The target is FliJ, a flagellar protein from Pseudomonadota, and the site is a helical surface that mixes charged and hydrophobic side chains. The binder is a nanobody, numbered sequentially along its chain rather than by an antibody scheme. All structures and binding outcomes here are computed predictions, not measurements.

Target sequence: MSKTLNTLLKISQKKLDDQTQVIADLNNKKQAFIDEKTRLKQAIITEIDSVKDDSLGFNMAHNFAVKAKAGIAYLDDQMIKIDELIEQEKEVMKGLFLEKKRHEILLEEYNRKKKAEYNKKVQNQMDDFNSIAFINKAK

Starting nanobody: QVQLQESGGGLVQPGGSLRLSCAASGDTSSIWMMGWYRQSPGKQRELVATIFLFGATFHVYSVKGRFTISRENAKNAWYLQMNSLKPEDTGVYYCHAQDFSGVESWGQGTQVTVSS

Backbone model:
Amino acid sequence: MSKTLNTLLKISQKKLDDQTQVIADLNNKKQAFIDEKTRLKQAIITEIDSVKDDSLGFNMAHNFAVKAKAGIAYLDDQMIKIDELIEQEKEVMKGLFLEKKRHEILLEEYNRKKKAEYNKKVQNQMDDFNSIAFINKAK
Amino acid sequence: QVQLQESGGGLVQPGGSLRLSCAASGDTSSIWMMGWYRQSPGKQRELVATIFLFGATFHVYSVKGRFTISRENAKNAWYLQMNSLKPEDTGVYYCHAQDFSGVESWGQGTQVTVSS
């Protein structure tokens, strides 16, 4: 019985560890999007600053800025979707925490019953010893 | 129109290394996201790693520290260096690109098999 409960607890913990990593991967992916967005914004500034009085260079920098702004909008949209996924995975994690807690309670109940059985056994052995010692002295 | 061609797959022992290459041809000027996906038997295609135009990268946890994505702008190519390979890395690896308009391109895939 307790070997089965310990196995279930180990499985529950593994599921929690896996779920923690799923959420961490989503956060890391979001950070890469944030980092690229920052770099795209700086690249727009750098391109515009690099074209001084060159009208052809300005047109090329403008065309890049339009494309880069579309990339930024895509990253923003993807970050919204990632946030939605993170909330969904947190709900899964909540369920896994509750299942692990249930297994912990069952194991604690089993251990409490087993300790009570052992303590009763020890008391019975002491009662038997005292009874034998009493009989031997009655004479 | 962008065409992608993978190379570098093969059979390797656990703990070994492979380097996948993706060469892009056609109208590559608007590509800004480049990556690698893989498909294991019986599973859906999953992202492995991404590299962006300005150098941001992402690697899934299962390959982090073992696989490294990189790119070579002059050749319109990007790479996946795969070290410390495990049997669970077995699958078909696809290179992937997305342009600023959101158009995606995929390679045909290269088989990676990790087996003793």

In the starting model, binder W32 in CDR1 rests against target L40, G71, Y74 and L75. In CDR2, F52 meets target F33, E36 and L75, F54 reaches L40, A43 and F64, and F58 lies along N28 and K29. F100 in CDR3 covers target K67, A68 and G71. Every mutation is made in the binder, on the current lead, which at first is this design.

Round 1 tests W32Y and F100S; think of the pair as a predicted downgrade to binding. Y32 keeps only target Y74 of the tryptophan's partners, and S100 abandons K67, A68 and G71. Lost hydrophobic coverage is a plausible cause, though neither mutation is isolated.

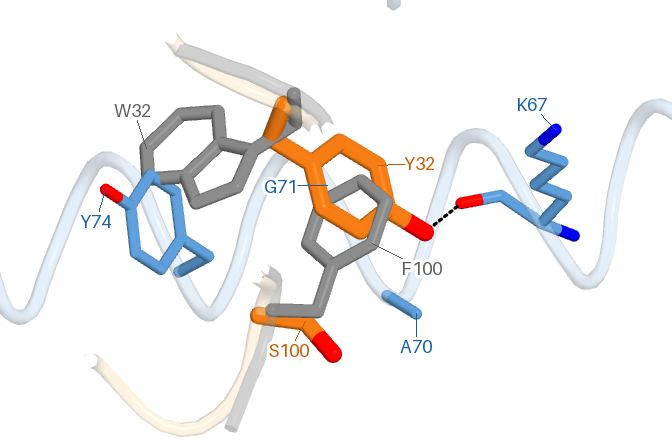
W32Y and F100S near target K67, G71 and Y74, with the old binder overlaid on the new pose, old side chains gray, new ones orange and target residues blue. Each close-up shows one of several predicted models, with close polar atoms joined by dashes; the text counts only contacts that most of the models share.

In round 2, L53I with F100M likely loses on binding to the current lead, and by a wide margin. The CDR2 leucine only grazes target E36, while methionine removes the ring lying over K67, A68 and G71. The variant cannot be placed reliably, so its contacts offer no explanation.

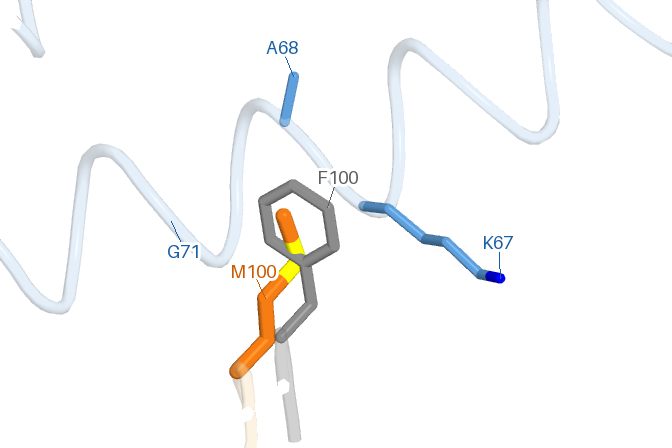
F100M beside target K67, A68 and G71.

Round 3 brings W32F and F58Y, and the predicted affinity rises. F32 retains target G71, Y74 and L75 and trades L40 for E36. Y58 still lies along N28 and K29, and its hydroxyl allows a hydrogen bond to D25. Binder Q98 also gains a hydrogen bond to target Y74. Credit cannot be divided, and both mutations enter the current lead.

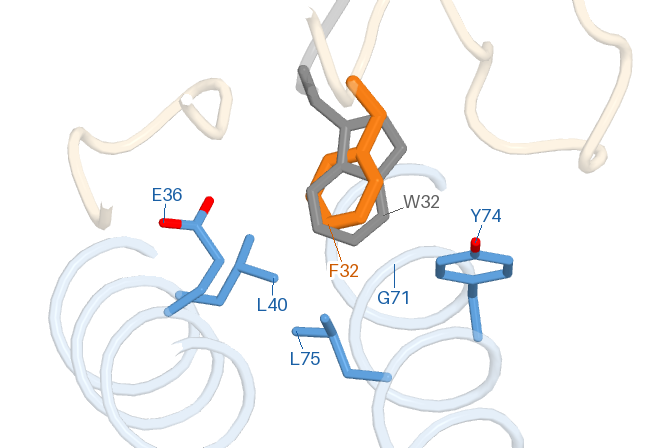
W32F among target E36, L40, G71, Y74 and L75.

F32R, applied in round 4, yields a binder predicted to match the current lead. Arginine keeps only the contact with target Y74, and binder Y58 loses its bond to D25. A ring at position 32 appears dispensable, perhaps because arginine's long stem can also lie against tyrosine. The lead keeps F32.

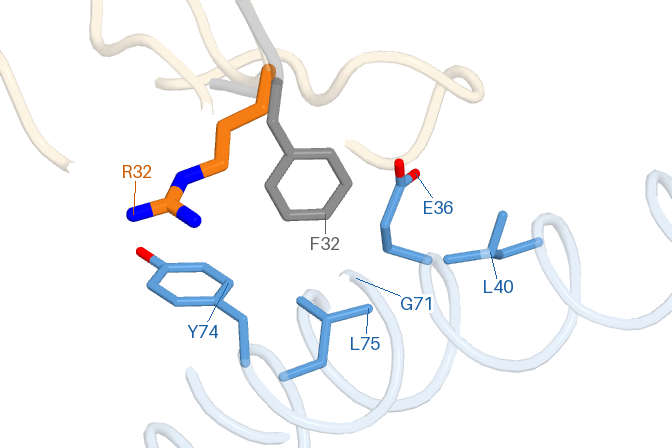
F32R with target G71, Y74 and L75.

The round 5 variant, F52D with L53Y, may well bind far less tightly than the current lead. No dependable model of the complex emerges. Aspartate would put a negative charge beside target E36 and remove a ring from F33 and L75, although the bulkier Y53 could also contribute.

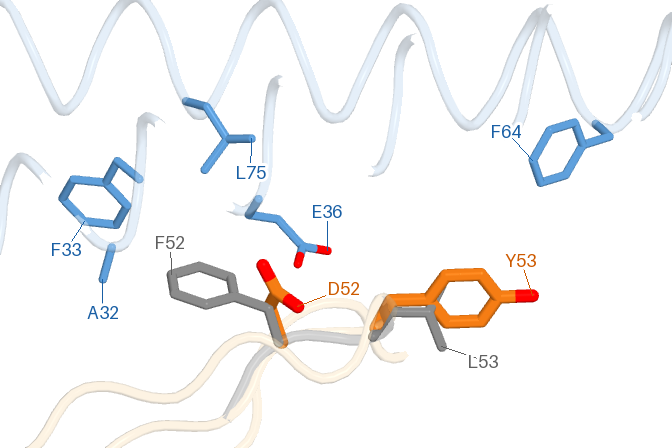
F52D and L53Y, overlaid on the earlier design's pose, near target F33, E36, F64 and L75.

Round 6 pairs F54Y with Y58H, best read as a large predicted downgrade. Tyrosine would add a hydroxyl near target L40, A43 and F64, and histidine might not reach D25. With the pose uncertain, both ideas remain conjecture.

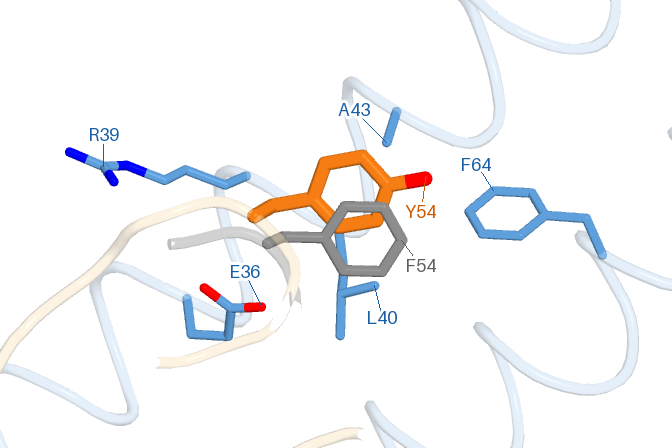
F54Y near target L40, A43 and F64.

Against the current lead, round 7's M33Y and F100E likely lose on binding. Y33 in CDR1 contacts target E36, Y74 and L75, just as its neighbor F32 loses them. E100 forms a salt bridge with K67 but gives up G71. Charge pairing is evidently not enough to rescue this combination.

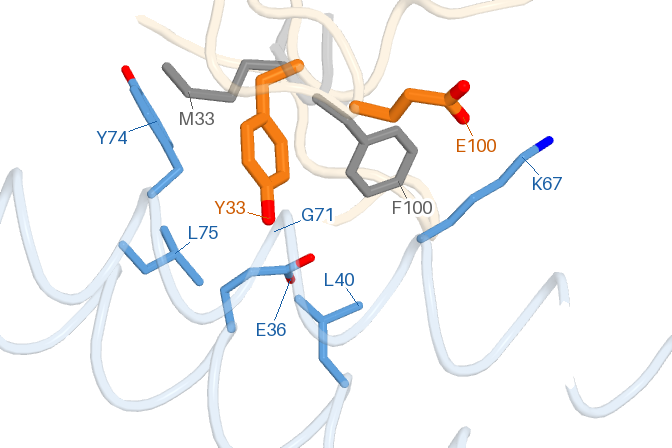
M33Y and F100E with target E36, K67, Y74 and L75.

With F32I and L53F in round 8, the expected affinity stays about where it was. I32 holds target Y74 and L75 but releases E36 and G71. F53 bonds to E36 through the backbone, which needs no particular side chain. Neither mutation is retained.

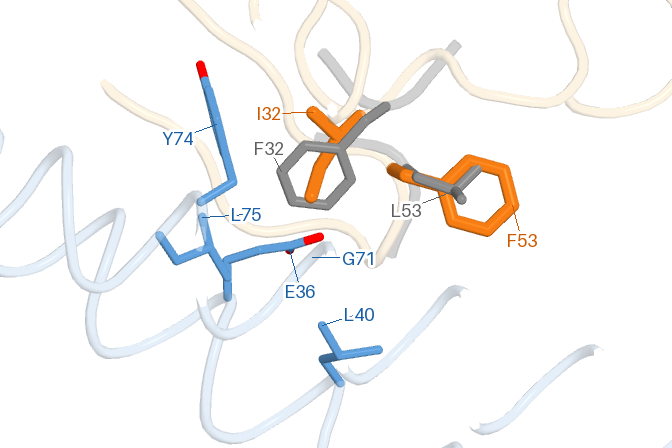
F32I and L53F near target E36, Y74 and L75.

In round 9, F52Y and A56N yield a much looser binder in the prediction. Y52 keeps target F33 and E36 but loses L75. N56 in CDR2 bonds to the backbone of A32, replacing alanine's contacts with D35 and E36. Binder F54 also loses its backbone bonds to E36 and R39, suggesting that the larger, more polar pair unseats the loop.

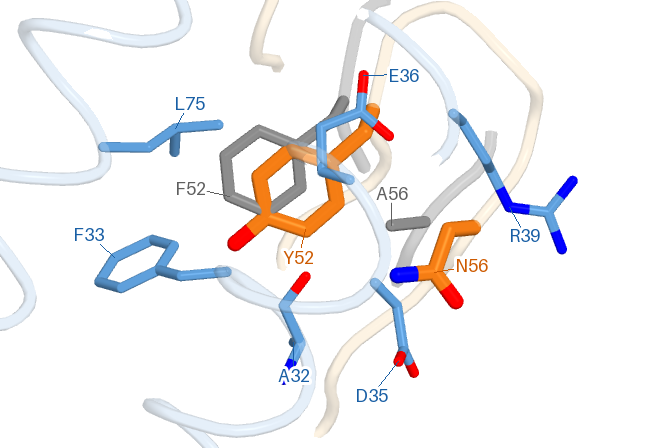
A56N and F52Y beside target A32, F33, E36 and L75.

Taken alone, round 10's F32V may well bind as tightly as the current lead. Valine touches only target Y74, while binder M33 gains F33 and F52 gains A32. Small adjustments elsewhere seem to offset the missing ring, and the lead is unchanged.

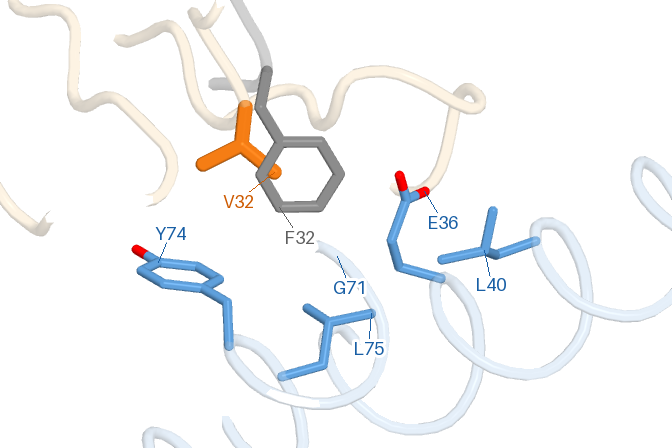
F32V with target G71, Y74 and L75.

Round 11 combines Y58F and Q98L; think of them as neutral for predicted binding. The hydrogen bonds to target D25 and Y74 disappear, but F58 lies along N28, K29 and A32, and L98 still meets Y74. Nonpolar contact apparently suffices at these positions. Neither change is carried forward.

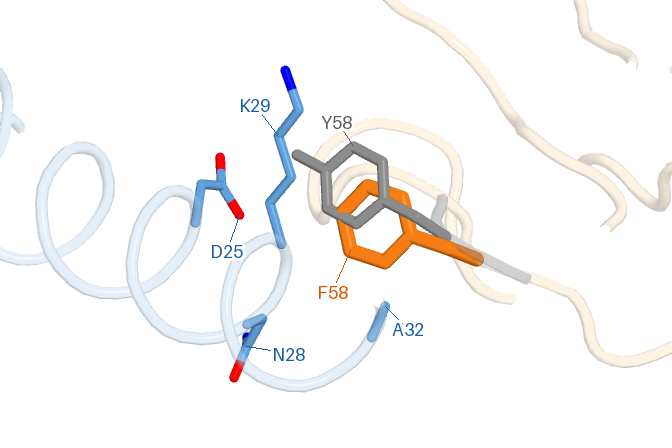
Y58F along target D25, N28, K29 and A32.

In round 12, S30A with F32D likely loses heavily to the current lead on binding. S30 in CDR1 only brushes target K67, whereas aspartate would bring a short, charged group near L75 and the acidic E36. That mismatch is the more plausible cause, but there is no trustworthy pose to confirm it.

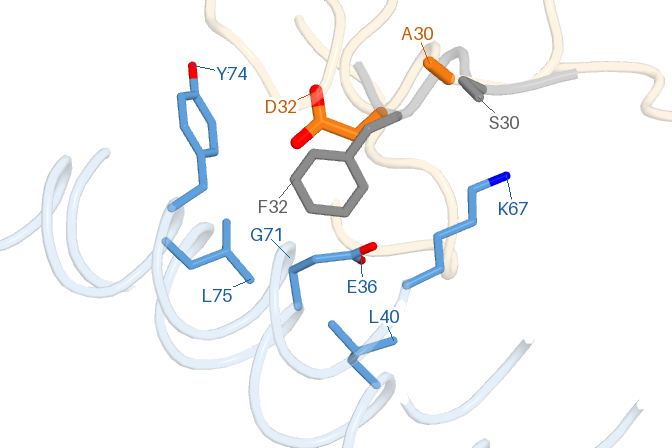
F32D and S30A near target E36, K67, Y74 and L75.

With round 13's S29V and F100Y, predicted affinity holds roughly steady. V29 in CDR1 loses serine's faint contact with target K67, and Y100 shifts from K67 and G71 to A70. This edge of the site seems to accept more than one ring placement. The current lead stands.

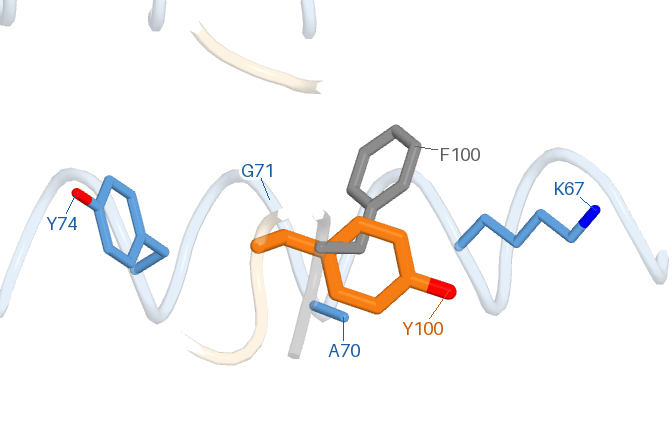
F100Y beside target K67, A70 and G71.

T57N and Y58R, applied in round 14, yield a far looser binder by prediction, with no well-defined pose. T57 in CDR2 scarcely reaches target A32. Arginine could in principle pair with D25, but it would remove the ring from N28 and K29 and put a positive charge beside that lysine.

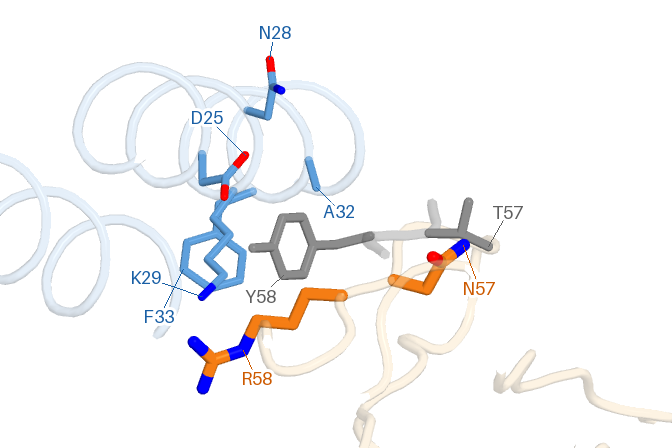
Y58R and T57N near target D25, K29 and A32.

The round 15 variant, F52N with F54Y, may well bind much less tightly than the current lead. Its placement is unresolved. Asparagine would strip a hydrophobic ring from target F33 and L75, but F54Y also featured in a large predicted loss earlier, so either could be responsible.

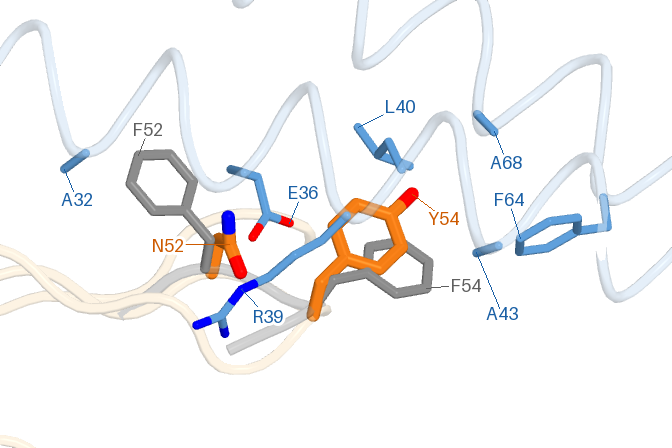
F54Y and F52N, overlaid on the earlier design's pose, near target E36, R39, L40 and F64.

Round 16 tests F54T; think of it as a predicted upgrade to binding. Threonine gives up target A43 and F64, but keeps L40 and the backbone bond to E36, and its hydroxyl forms hydrogen bonds with E36 and R39. A short polar side chain seems to suit this charged pair better than a ring, whereas tyrosine would hold its hydroxyl much farther out. T54 joins the current lead.

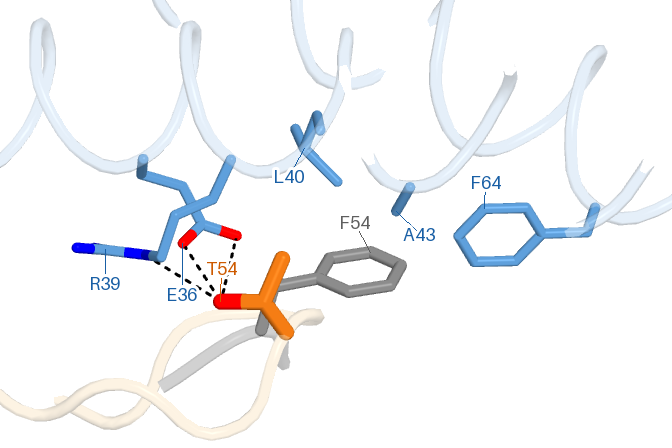
F54T with target E36, R39 and L40.

Against this lead, round 17's F32T and F52I likely lose badly on binding. The changes remove one ring from target L40, G71, Y74 and L75 and another from A32, F33 and E36. No convincing pose is found. The earlier tolerance of valine, similar in shape to threonine, casts suspicion on F52I without isolating it.

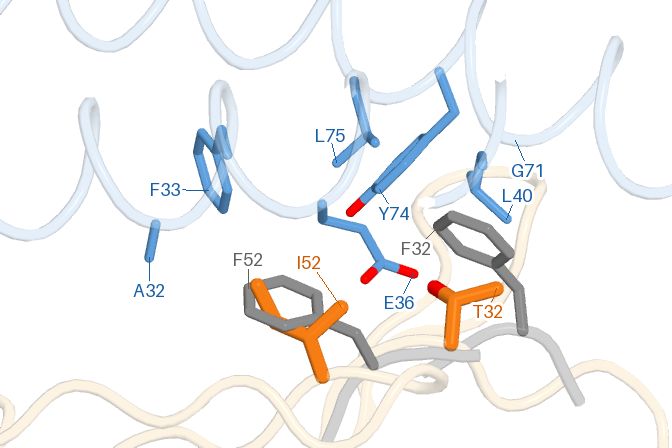
F52I and F32T near target F33, E36, Y74 and L75.

With D99T and F100L in round 18, the computed affinity rises. Position 99 in CDR3 makes no lasting target contact before or after, while L100 keeps K67 and adds V66. Binder I31 gains a backbone bond to K67, and L53 now meets F64 and K67, although F32 lets go of L40 and L75. The loops may settle better around leucine, but removing the aspartate's charge could also matter. Both mutations are kept.

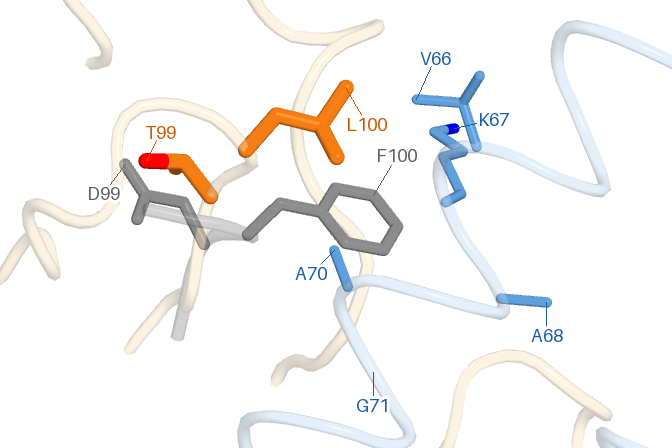
F100L and D99T beside target V66, K67 and A68.

The best design overall carries W32F, F54T, F58Y, D99T and F100L. It is predicted to bind far better than the start, with a confidently modelled interface.

Final nanobody: QVQLQESGGGLVQPGGSLRLSCAASGDTSSIFMMGWYRQSPGKQRELVATIFLTGATYHVYSVKGRFTISRENAKNAWYLQMNSLKPEDTGVYYCHAQTLSGVESWGQGTQVTVSS

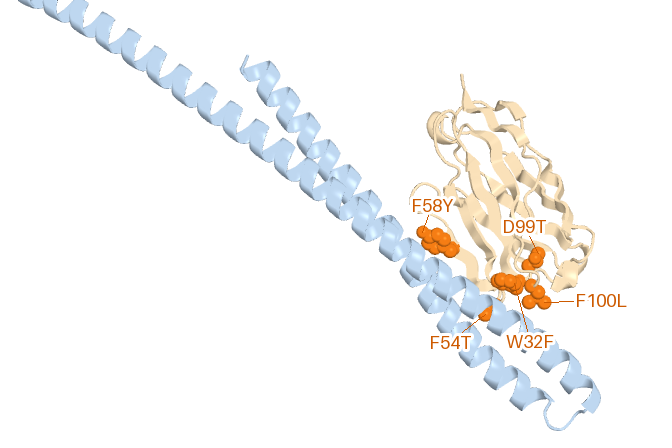
The whole final complex, with the target pale blue, the binder pale orange and side chains that differ from the start as orange spheres.

The predictions favor an interface centered on CDR2. Binder position 52 is best left as phenylalanine against target A32, F33 and E36: every replacement fares far worse, though always alongside another mutation. Position 54 favors threonine bonded to target E36 and R39, the only gain traced to a single change. L53 covers target L40, F64, K67 and A68, and position 58 suits phenylalanine or tyrosine along K29 and A32.

On the other side of the site, binder F32, M33 and Q98 gather around target Y74. Position 32 also accepts valine, isoleucine or arginine. Leucine at 100, paired with T99, suits target V66 and K67, and the CDR1 backbone supplies hydrogen bonds to that lysine.

The predictions discourage aspartate at binder positions 32 and 52, tyrosine at 54, histidine or arginine at 58, and serine, glutamate or methionine at 100, although all these warnings come from paired mutations. Overall, they favor nonpolar coverage of the helices, with a compact polar side chain facing target E36 and R39.